Mutational analysis of a minibinder against a DUF1579 family protein

The target is a DUF1579 family protein from Burkholderiales, or possibly one domain of it: MMEANAAKFEKPGTEHRALDIFEGKWITHGTIHAVGGEKAAEMHAVDQYEWLPGGFFMVHHVDARMDGVPAQSIEVIGYDAGRGCYVTRSYDDKGSSAEFTARLEGDNWEIDGEPMRFRGAFKDNAATLSGTWEQLGDGGKWTPWIDIELRKVT

The starting binder has 66 residues and three helices: KKLSKEQLKALKEARKAFFAFLRAYRKAKKNADPDDPEDQEELEALASQLLDPMSDMFADAIKSLQ

Backbone model:
């Protein structure tokens, strides 16, 4: 078949423009919850969100340190009208990739996946995003893994 | 959706491995001579191992274990 028909947006819509809340530079602090009597780990990051030209995809750059150990990744956020949700795709400096779905409902930012999910909210007139990455654990219960707070520095 | 027993075990093992490497890294860093290249090479190796379980917990690969 010489032609392919793919549904795509003619121009960015309301769901794309809603990602404007992320755009900019954020300073992030986090705590990685200990298990088995271990000490908690600290995470610090610079998170930068910028539009890919065209306004359909937000690109998120992560420059993190976990107890001083550097970790870097990128995440691309787009909107899937057929599923009615955002889709994120990420790639890290260990060669791993991941796909999640997400929803932005009011001030709540929720990322869904297995075995990890994120539950967070914007506050302080969108100057702060706070939330928790949760990990599926014993008995099918979600348990905290990483608490984070991003503060916008513009 | 619920995880298989194998997926849940793999997740628990990754979480334990992260903290095991963290413990080893913290100990090695405490004992390292900042001017000794062999000590710094060991720290880099431990730091690299530390992040593998973290990466795995988020990666599509752990989701696909059967």

The site spans several target strands and their loops. It combines hydrophobic side chains, including Ile32, Met66, Val69, Trp133 and Trp145, with charged ones such as Glu38, Asp67, Lys94 and Asp138. All structures and binding effects here are model predictions, not experimental findings. Each mutant is built on, and compared with, the best design so far, called the incumbent.

(1) F18Y with R26I comes out far behind in the prediction. In the starting binder's first helix, Phe18 rests against target Ile32 and Trp145, while Arg26 forms a salt bridge with target Asp67 and hydrogen bonds to the backbone of Lys39 and Ala40. The mutant cannot be placed reliably. Tyrosine may bring a hydroxyl into a nonpolar contact, and isoleucine cannot make arginine's polar bonds.

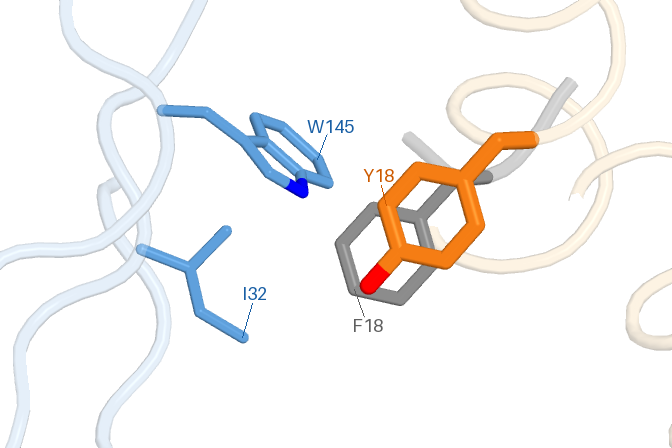
F18Y laid onto the incumbent's pose near target Ile32 and Trp145, with the old side chain gray, the new one orange and target residues blue. Each close-up shows one of several predicted models, with close polar atoms joined by dashes; the text goes by what most predictions agree on, which may be fewer bonds.

(2) K1Y with M54I comes out about level, and the incumbent stays. At the binder's N-terminus, Tyr1 keeps lysine's contact with target Glu114 and adds Leu136. In the loop before the third helix, Ile54 retains methionine's contacts with target Met66 and Trp145 but loses Ile146. Either both changes matter little or they offset each other.

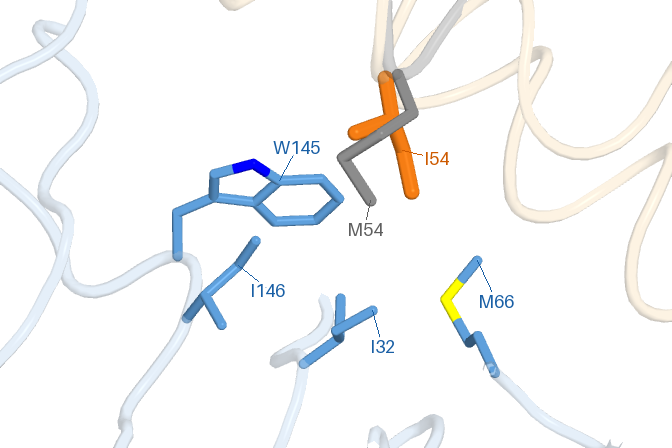
M54I beside target Ile32, Met66, Trp145 and Ile146.

(3) The prediction puts K1L with R26Q far behind. Binder Lys1 had touched target Glu114, and Arg26 had paired with Asp67, but the mutant has no dependable pose. Glutamine can donate hydrogen bonds yet is shorter than arginine and uncharged, so this second setback at position 26 suggests that charge and reach matter there.

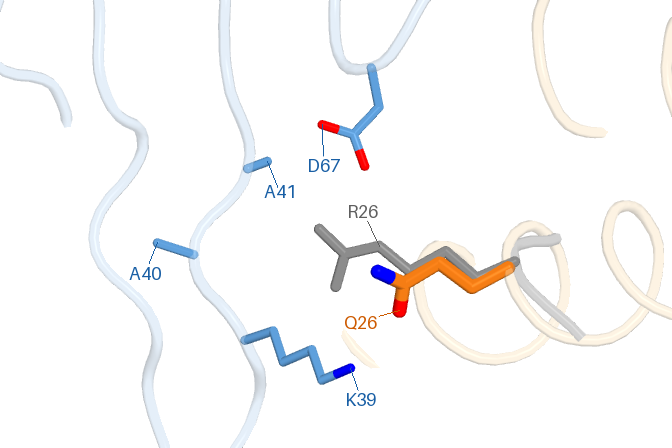
R26Q laid onto the incumbent's pose near target Lys39, Ala40, Ala41 and Asp67.

(4) K1L with L11K also falls far behind, with no trustworthy placement. Leu11, in the binder's first helix, lies against target Pro115 and Gln135, where lysine might partly bury a charge. K1L is shared with the previous mutant, however, and could contribute to both results.

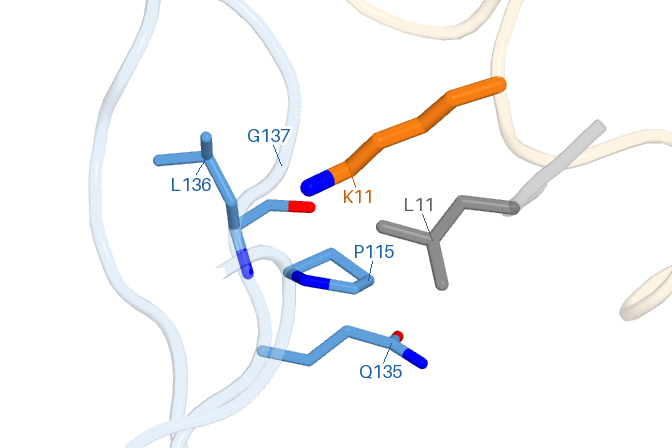
L11K laid onto the incumbent's pose near target Pro115, Gln135, Leu136 and Gly137.

(5) L51Q with M54F comes out ahead in the prediction and becomes the incumbent. The binder shifts on the target, and Gln51 gives up leucine's contacts with target Val69 and Ala71. Phe54 keeps target Ile146 but exchanges Met66 and Trp145 for Met43 and Trp133. Binder Phe19 gains target Ile32 and Ala40, while binder Lys12 loses its salt bridge to Asp138. A rigid ring plausibly fills the hydrophobic patch better than methionine, though neither mutation is isolated.

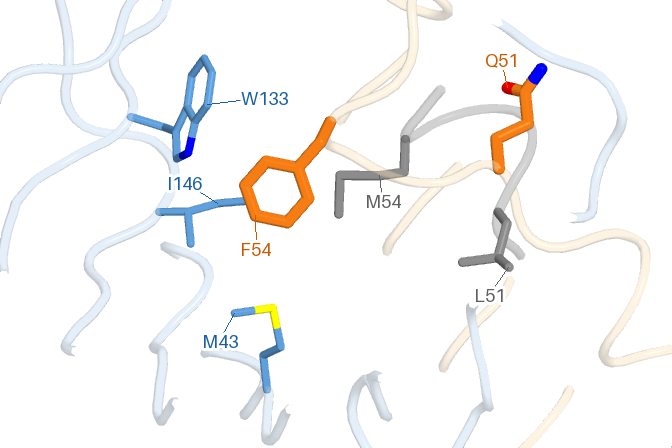
M54F and L51Q, with the old binder laid onto the new pose near target Met43, Trp133 and Ile146.

(6) L3Y with A59V comes out behind. Near the binder's N-terminus, Tyr3 keeps leucine's contact with target Leu136 and adds a hydrogen bond to Glu114. Val59 in the third helix, like alanine, only grazes target Glu114 and Pro115. Binder Leu8 moves from target Gly137 and Asp138 to Gly139 and Gly140, so the new bond may come at the price of disturbed packing nearby.

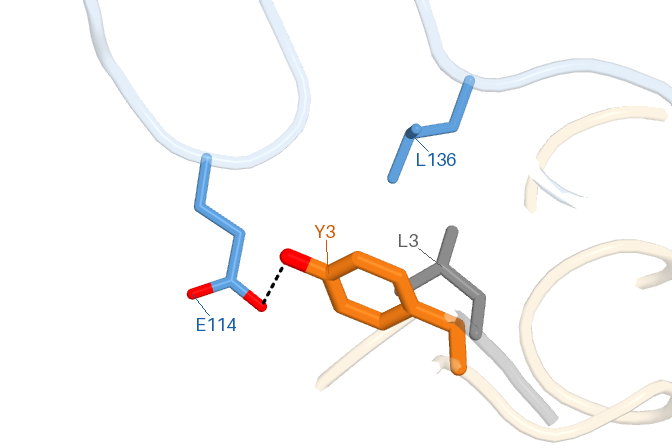
L3Y beside target Glu114 and Leu136.

(7) With R15Y and F18Y, the design drops far behind in the prediction. Binder Arg15 had lain along target Val35 and Trp145 and hydrogen bonded to Gln135, and Phe18 had met Ile32, Met66 and Trp145. No reliable pose remains. A stiff ring probably cannot follow arginine's path, and the hydroxyl at position 18 is again suspect.

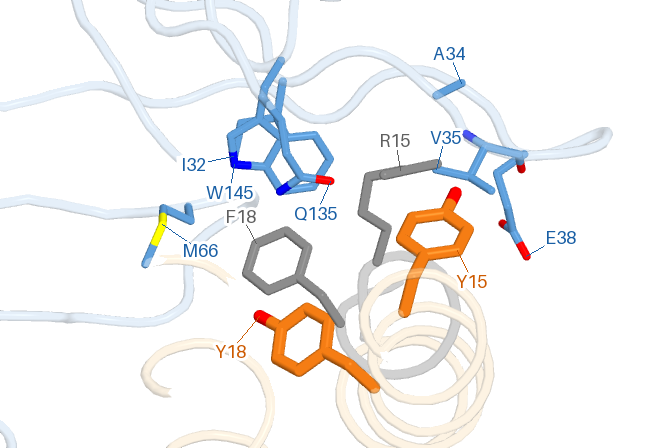
R15Y and F18Y laid onto the incumbent's pose near target Ile32, Val35, Met66, Gln135 and Trp145.

(8) F58T with I62N trails the incumbent. In the binder's third helix, Phe58 covers target Pro115, Met116, Gln135 and Trp145, whereas the small threonine reaches only Pro115. Asn62 loses isoleucine's contact with that proline. The salt bridge from binder Lys12 to target Asp138 returns, but apparently cannot make up for the lost hydrophobic packing.

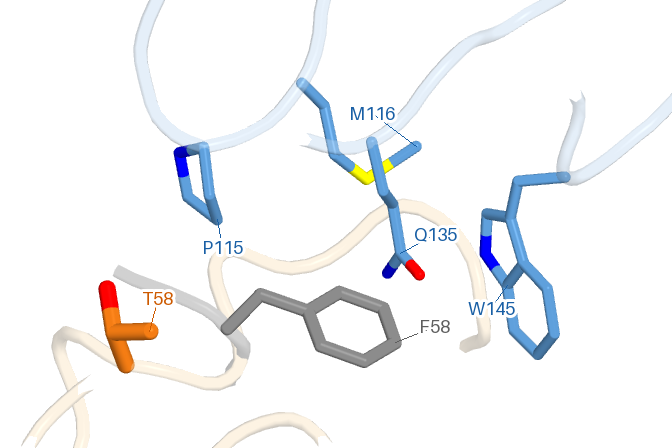
F58T beside target Pro115, Met116, Gln135 and Trp145.

(9) For F19H with F58Y, the prediction is far behind, and the binding mode is uncertain. Phe19, in the binder's first helix, had nestled among target Ile32 to Val35, Glu38, Ala40, Ala41 and Trp145, while Phe58 had covered the patch around Met116. Both replacements are aromatic but more polar, which suggests that a ring alone is insufficient at one or both positions.

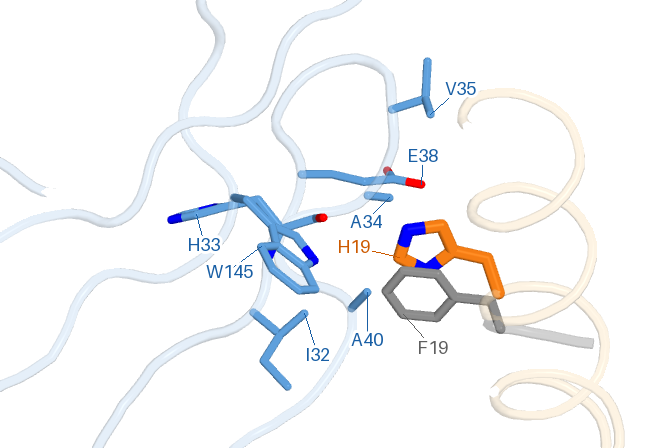
F19H beside target Ile32, His33, Ala34, Val35, Glu38, Ala40 and Trp145.

(10) F19L with F58H comes out behind. Of phenylalanine's partners, binder Leu19 retains only target Ala34 and Ala40, and His58 only Pro115. Both lose target Trp145. Leucine is hydrophobic and histidine aromatic, but each seems too small to cover the same surface.

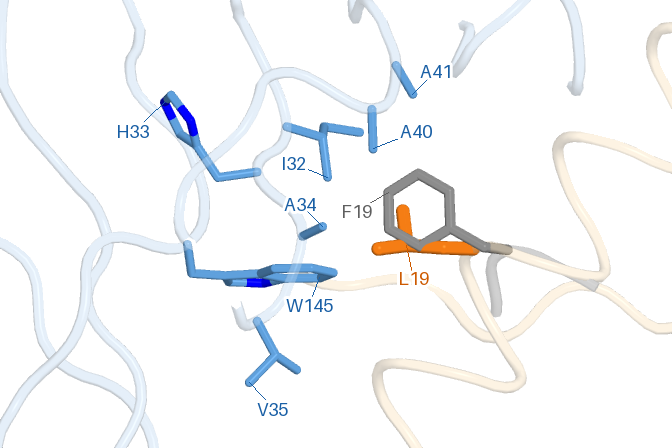
F19L beside target Ile32, Ala34, Val35, Ala40, Ala41 and Trp145.

(11) L8Q with R15A lands far behind in the prediction, without a credible pose. Leu8, in the binder's first helix, had rested on target Gly137 and Asp138, and glutamine makes that position polar. Alanine at binder position 15 is too short to pack along target Trp145 as arginine does and cannot bond to Gln135, which may be the greater loss.

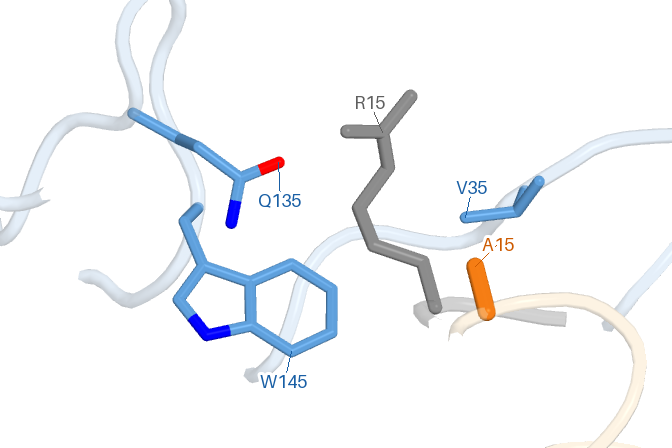
R15A laid onto the incumbent's pose near target Val35, Gln135 and Trp145.

(12) R15A with Q49E likewise finishes far behind and cannot be placed reliably. Binder Gln49, in the second helix, only brushes target Lys94, which glutamate might even attract. Losing binder Arg15, with its packing and its bond to target Gln135, is therefore the likelier cause, consistent with the other replacements there.

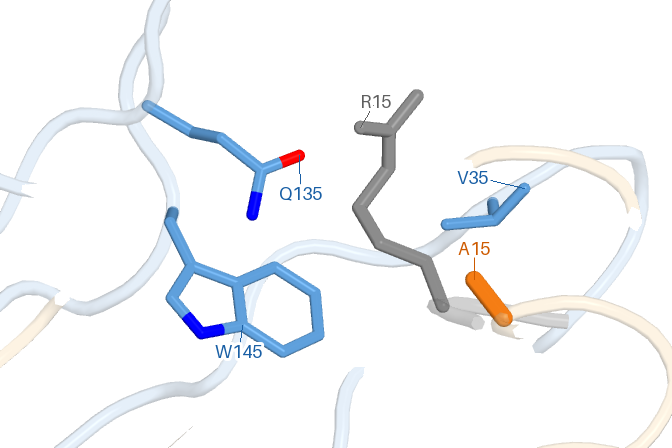
R15A, from the mutant with Q49E, laid onto the incumbent's pose near target Val35, Gln135 and Trp145.

(13) The prediction leaves F19A with L22V far behind. Both mutations shrink side chains of the binder's first helix, removing the ring that meets target Ile32 and Trp145 and shortening the leucine that reaches Val69. The pose is uncertain, but too little hydrophobic bulk is a reasonable explanation.

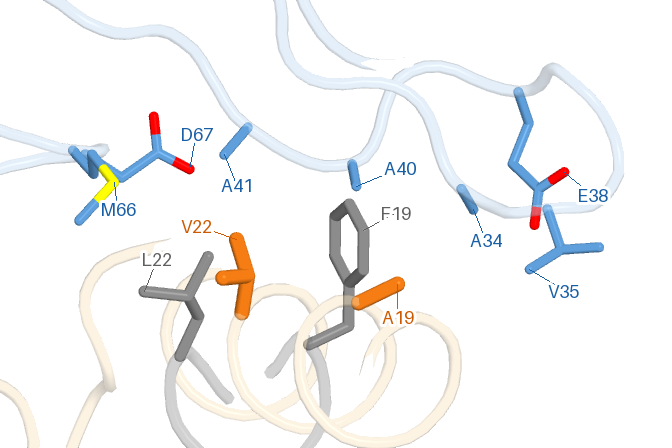
F19A and L22V beside target Ala34, Val35, Glu38, Ala40, Met66 and Asp67.

(14) R23H with Q49W comes out far behind, with no dependable placement. Arg23, in the binder's first helix, had formed a salt bridge with target Glu38, which the shorter, mostly neutral histidine is unlikely to keep. Tryptophan also adds bulk where binder Gln49 only skimmed target Lys94, so either mutation could be responsible.

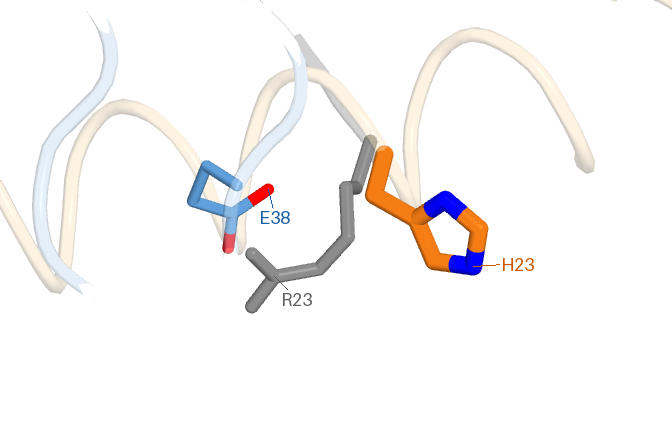
R23H laid onto the incumbent's pose near target Glu38.

(15) F21I with L22Y ends far behind in the prediction, its pose unresolved. Binder Phe21 hardly meets target Val69, whereas Leu22 sits against it. Tyrosine may be too large where valine may have been too small, although replacing Phe21 could also disturb the binder's own fold.

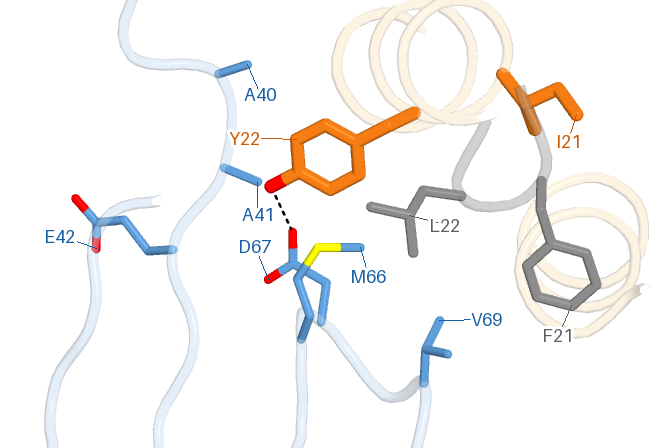
L22Y and F21I beside target Ala40, Ala41, Glu42, Met66, Asp67 and Val69.

(16) L3V with S55A falls far behind. Binder Val3 still touches target Leu136, and in the loop before the third helix, Ala55 meets target Phe100 where serine had grazed Asp92, Ser96 and Ala98. Binder Asp56 comes close to the like-charged target Asp92, and binder Phe18 loses Trp145. These changes may contribute, but hardly explain so large a drop.

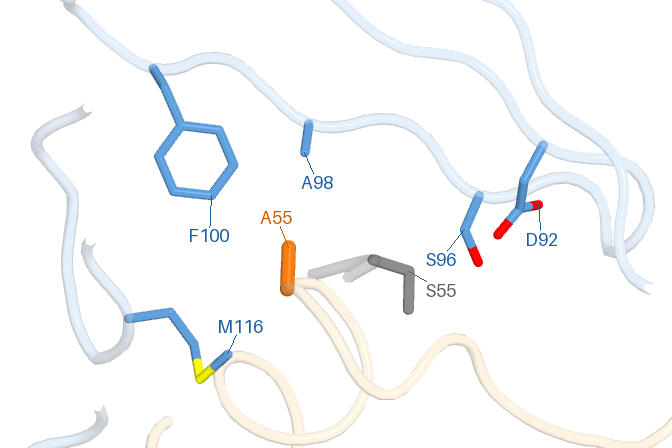
S55A beside target Asp92, Ser96, Ala98, Phe100 and Met116.

(17) L50V with S64D comes out ahead in the prediction and is carried forward. In the loop after the binder's second helix, Val50 keeps leucine's contact with target Val69 and adds a backbone hydrogen bond to Lys94. Binder Tyr25 gains target Gly68, and binder Asp56 gains Ala98. Neither serine nor aspartate at binder position 64 holds a stable contact. The shorter, branched valine may seat the loop better, though an indirect effect of Asp64 remains possible.

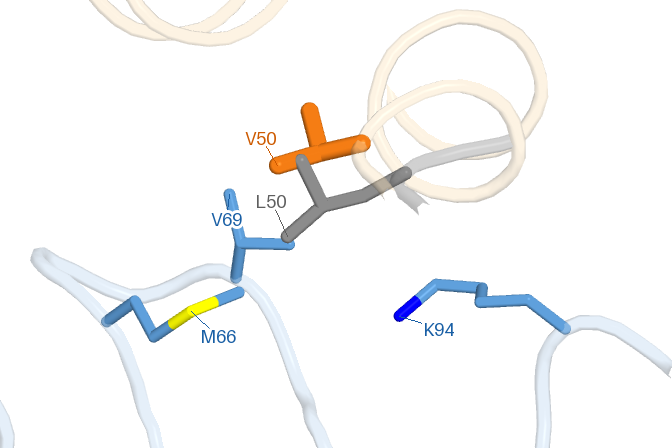
L50V beside target Met66, Val69 and Lys94.

(18) F58T with L65N comes out behind the new incumbent. Binder Thr58 only brushes target Pro115, giving up phenylalanine's contacts with Met116, Gln135 and Trp145. Near the binder's C-terminus, neither Leu65 nor Asn65 engages the target consistently. Loss of the ring is the probable cause, and the returning salt bridge from binder Lys12 to target Asp138 again fails to compensate.

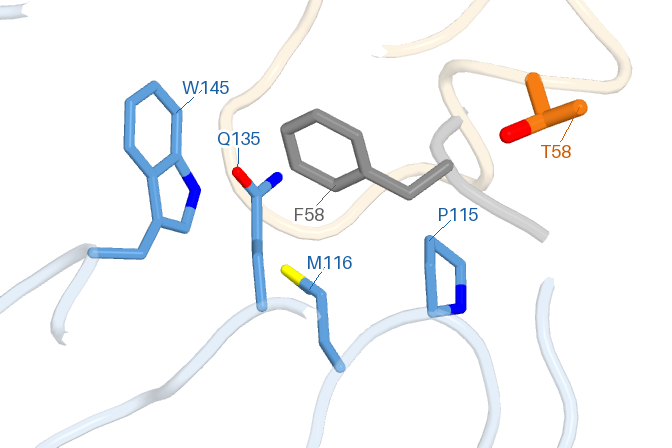
F58T, from the mutant with L65N, beside target Pro115, Met116, Gln135 and Trp145.

The best design is mutant 17, which carries L50V, L51Q, M54F and S64D. It comes out far ahead of the start in the prediction, and its interface is modelled with confidence: KKLSKEQLKALKEARKAFFAFLRAYRKAKKNADPDDPEDQEELEALASQVQDPFSDMFADAIKDLQ

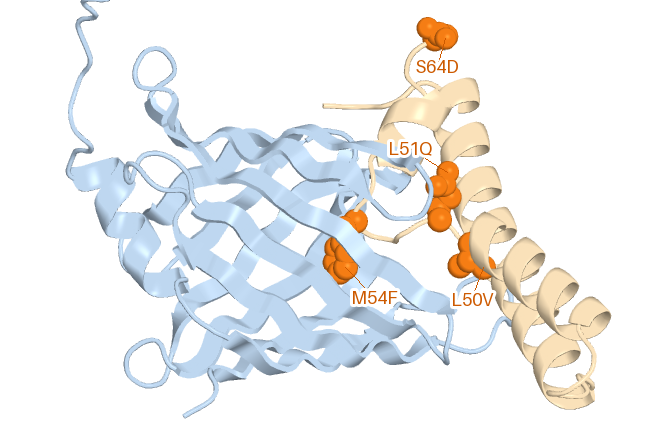
The final complex, with the target pale blue, the binder pale orange and side chains that differ from the start as orange spheres.

The predictions favor a binder that surrounds target Trp145 with large, nonpolar rings. Binder Phe18 and Phe19 cover it together with target Ile32, and Phe58 bridges it to Pro115 and Met116. Binder Phe54 extends the hydrophobic contact to target Met43, Trp133 and Ile146, while Leu22 and Val50 supply moderately sized aliphatic side chains against Val69.

Around this core, the predictions favor long, positively charged side chains: binder Arg15 lying along target Trp145 and bonding to Gln135, Arg23 paired with Glu38, and Arg26 paired with Asp67. The salt bridge to target Asp138 appears dispensable. The changes to avoid are smaller or more polar residues at binder positions 18, 19 and 58, replacement of those arginines and, more tentatively, polar residues in place of Leu8 or Leu11. Because every mutant carries two mutations, these preferences remain inferences, firmest where different pairings agree, as at binder positions 15, 19 and 58.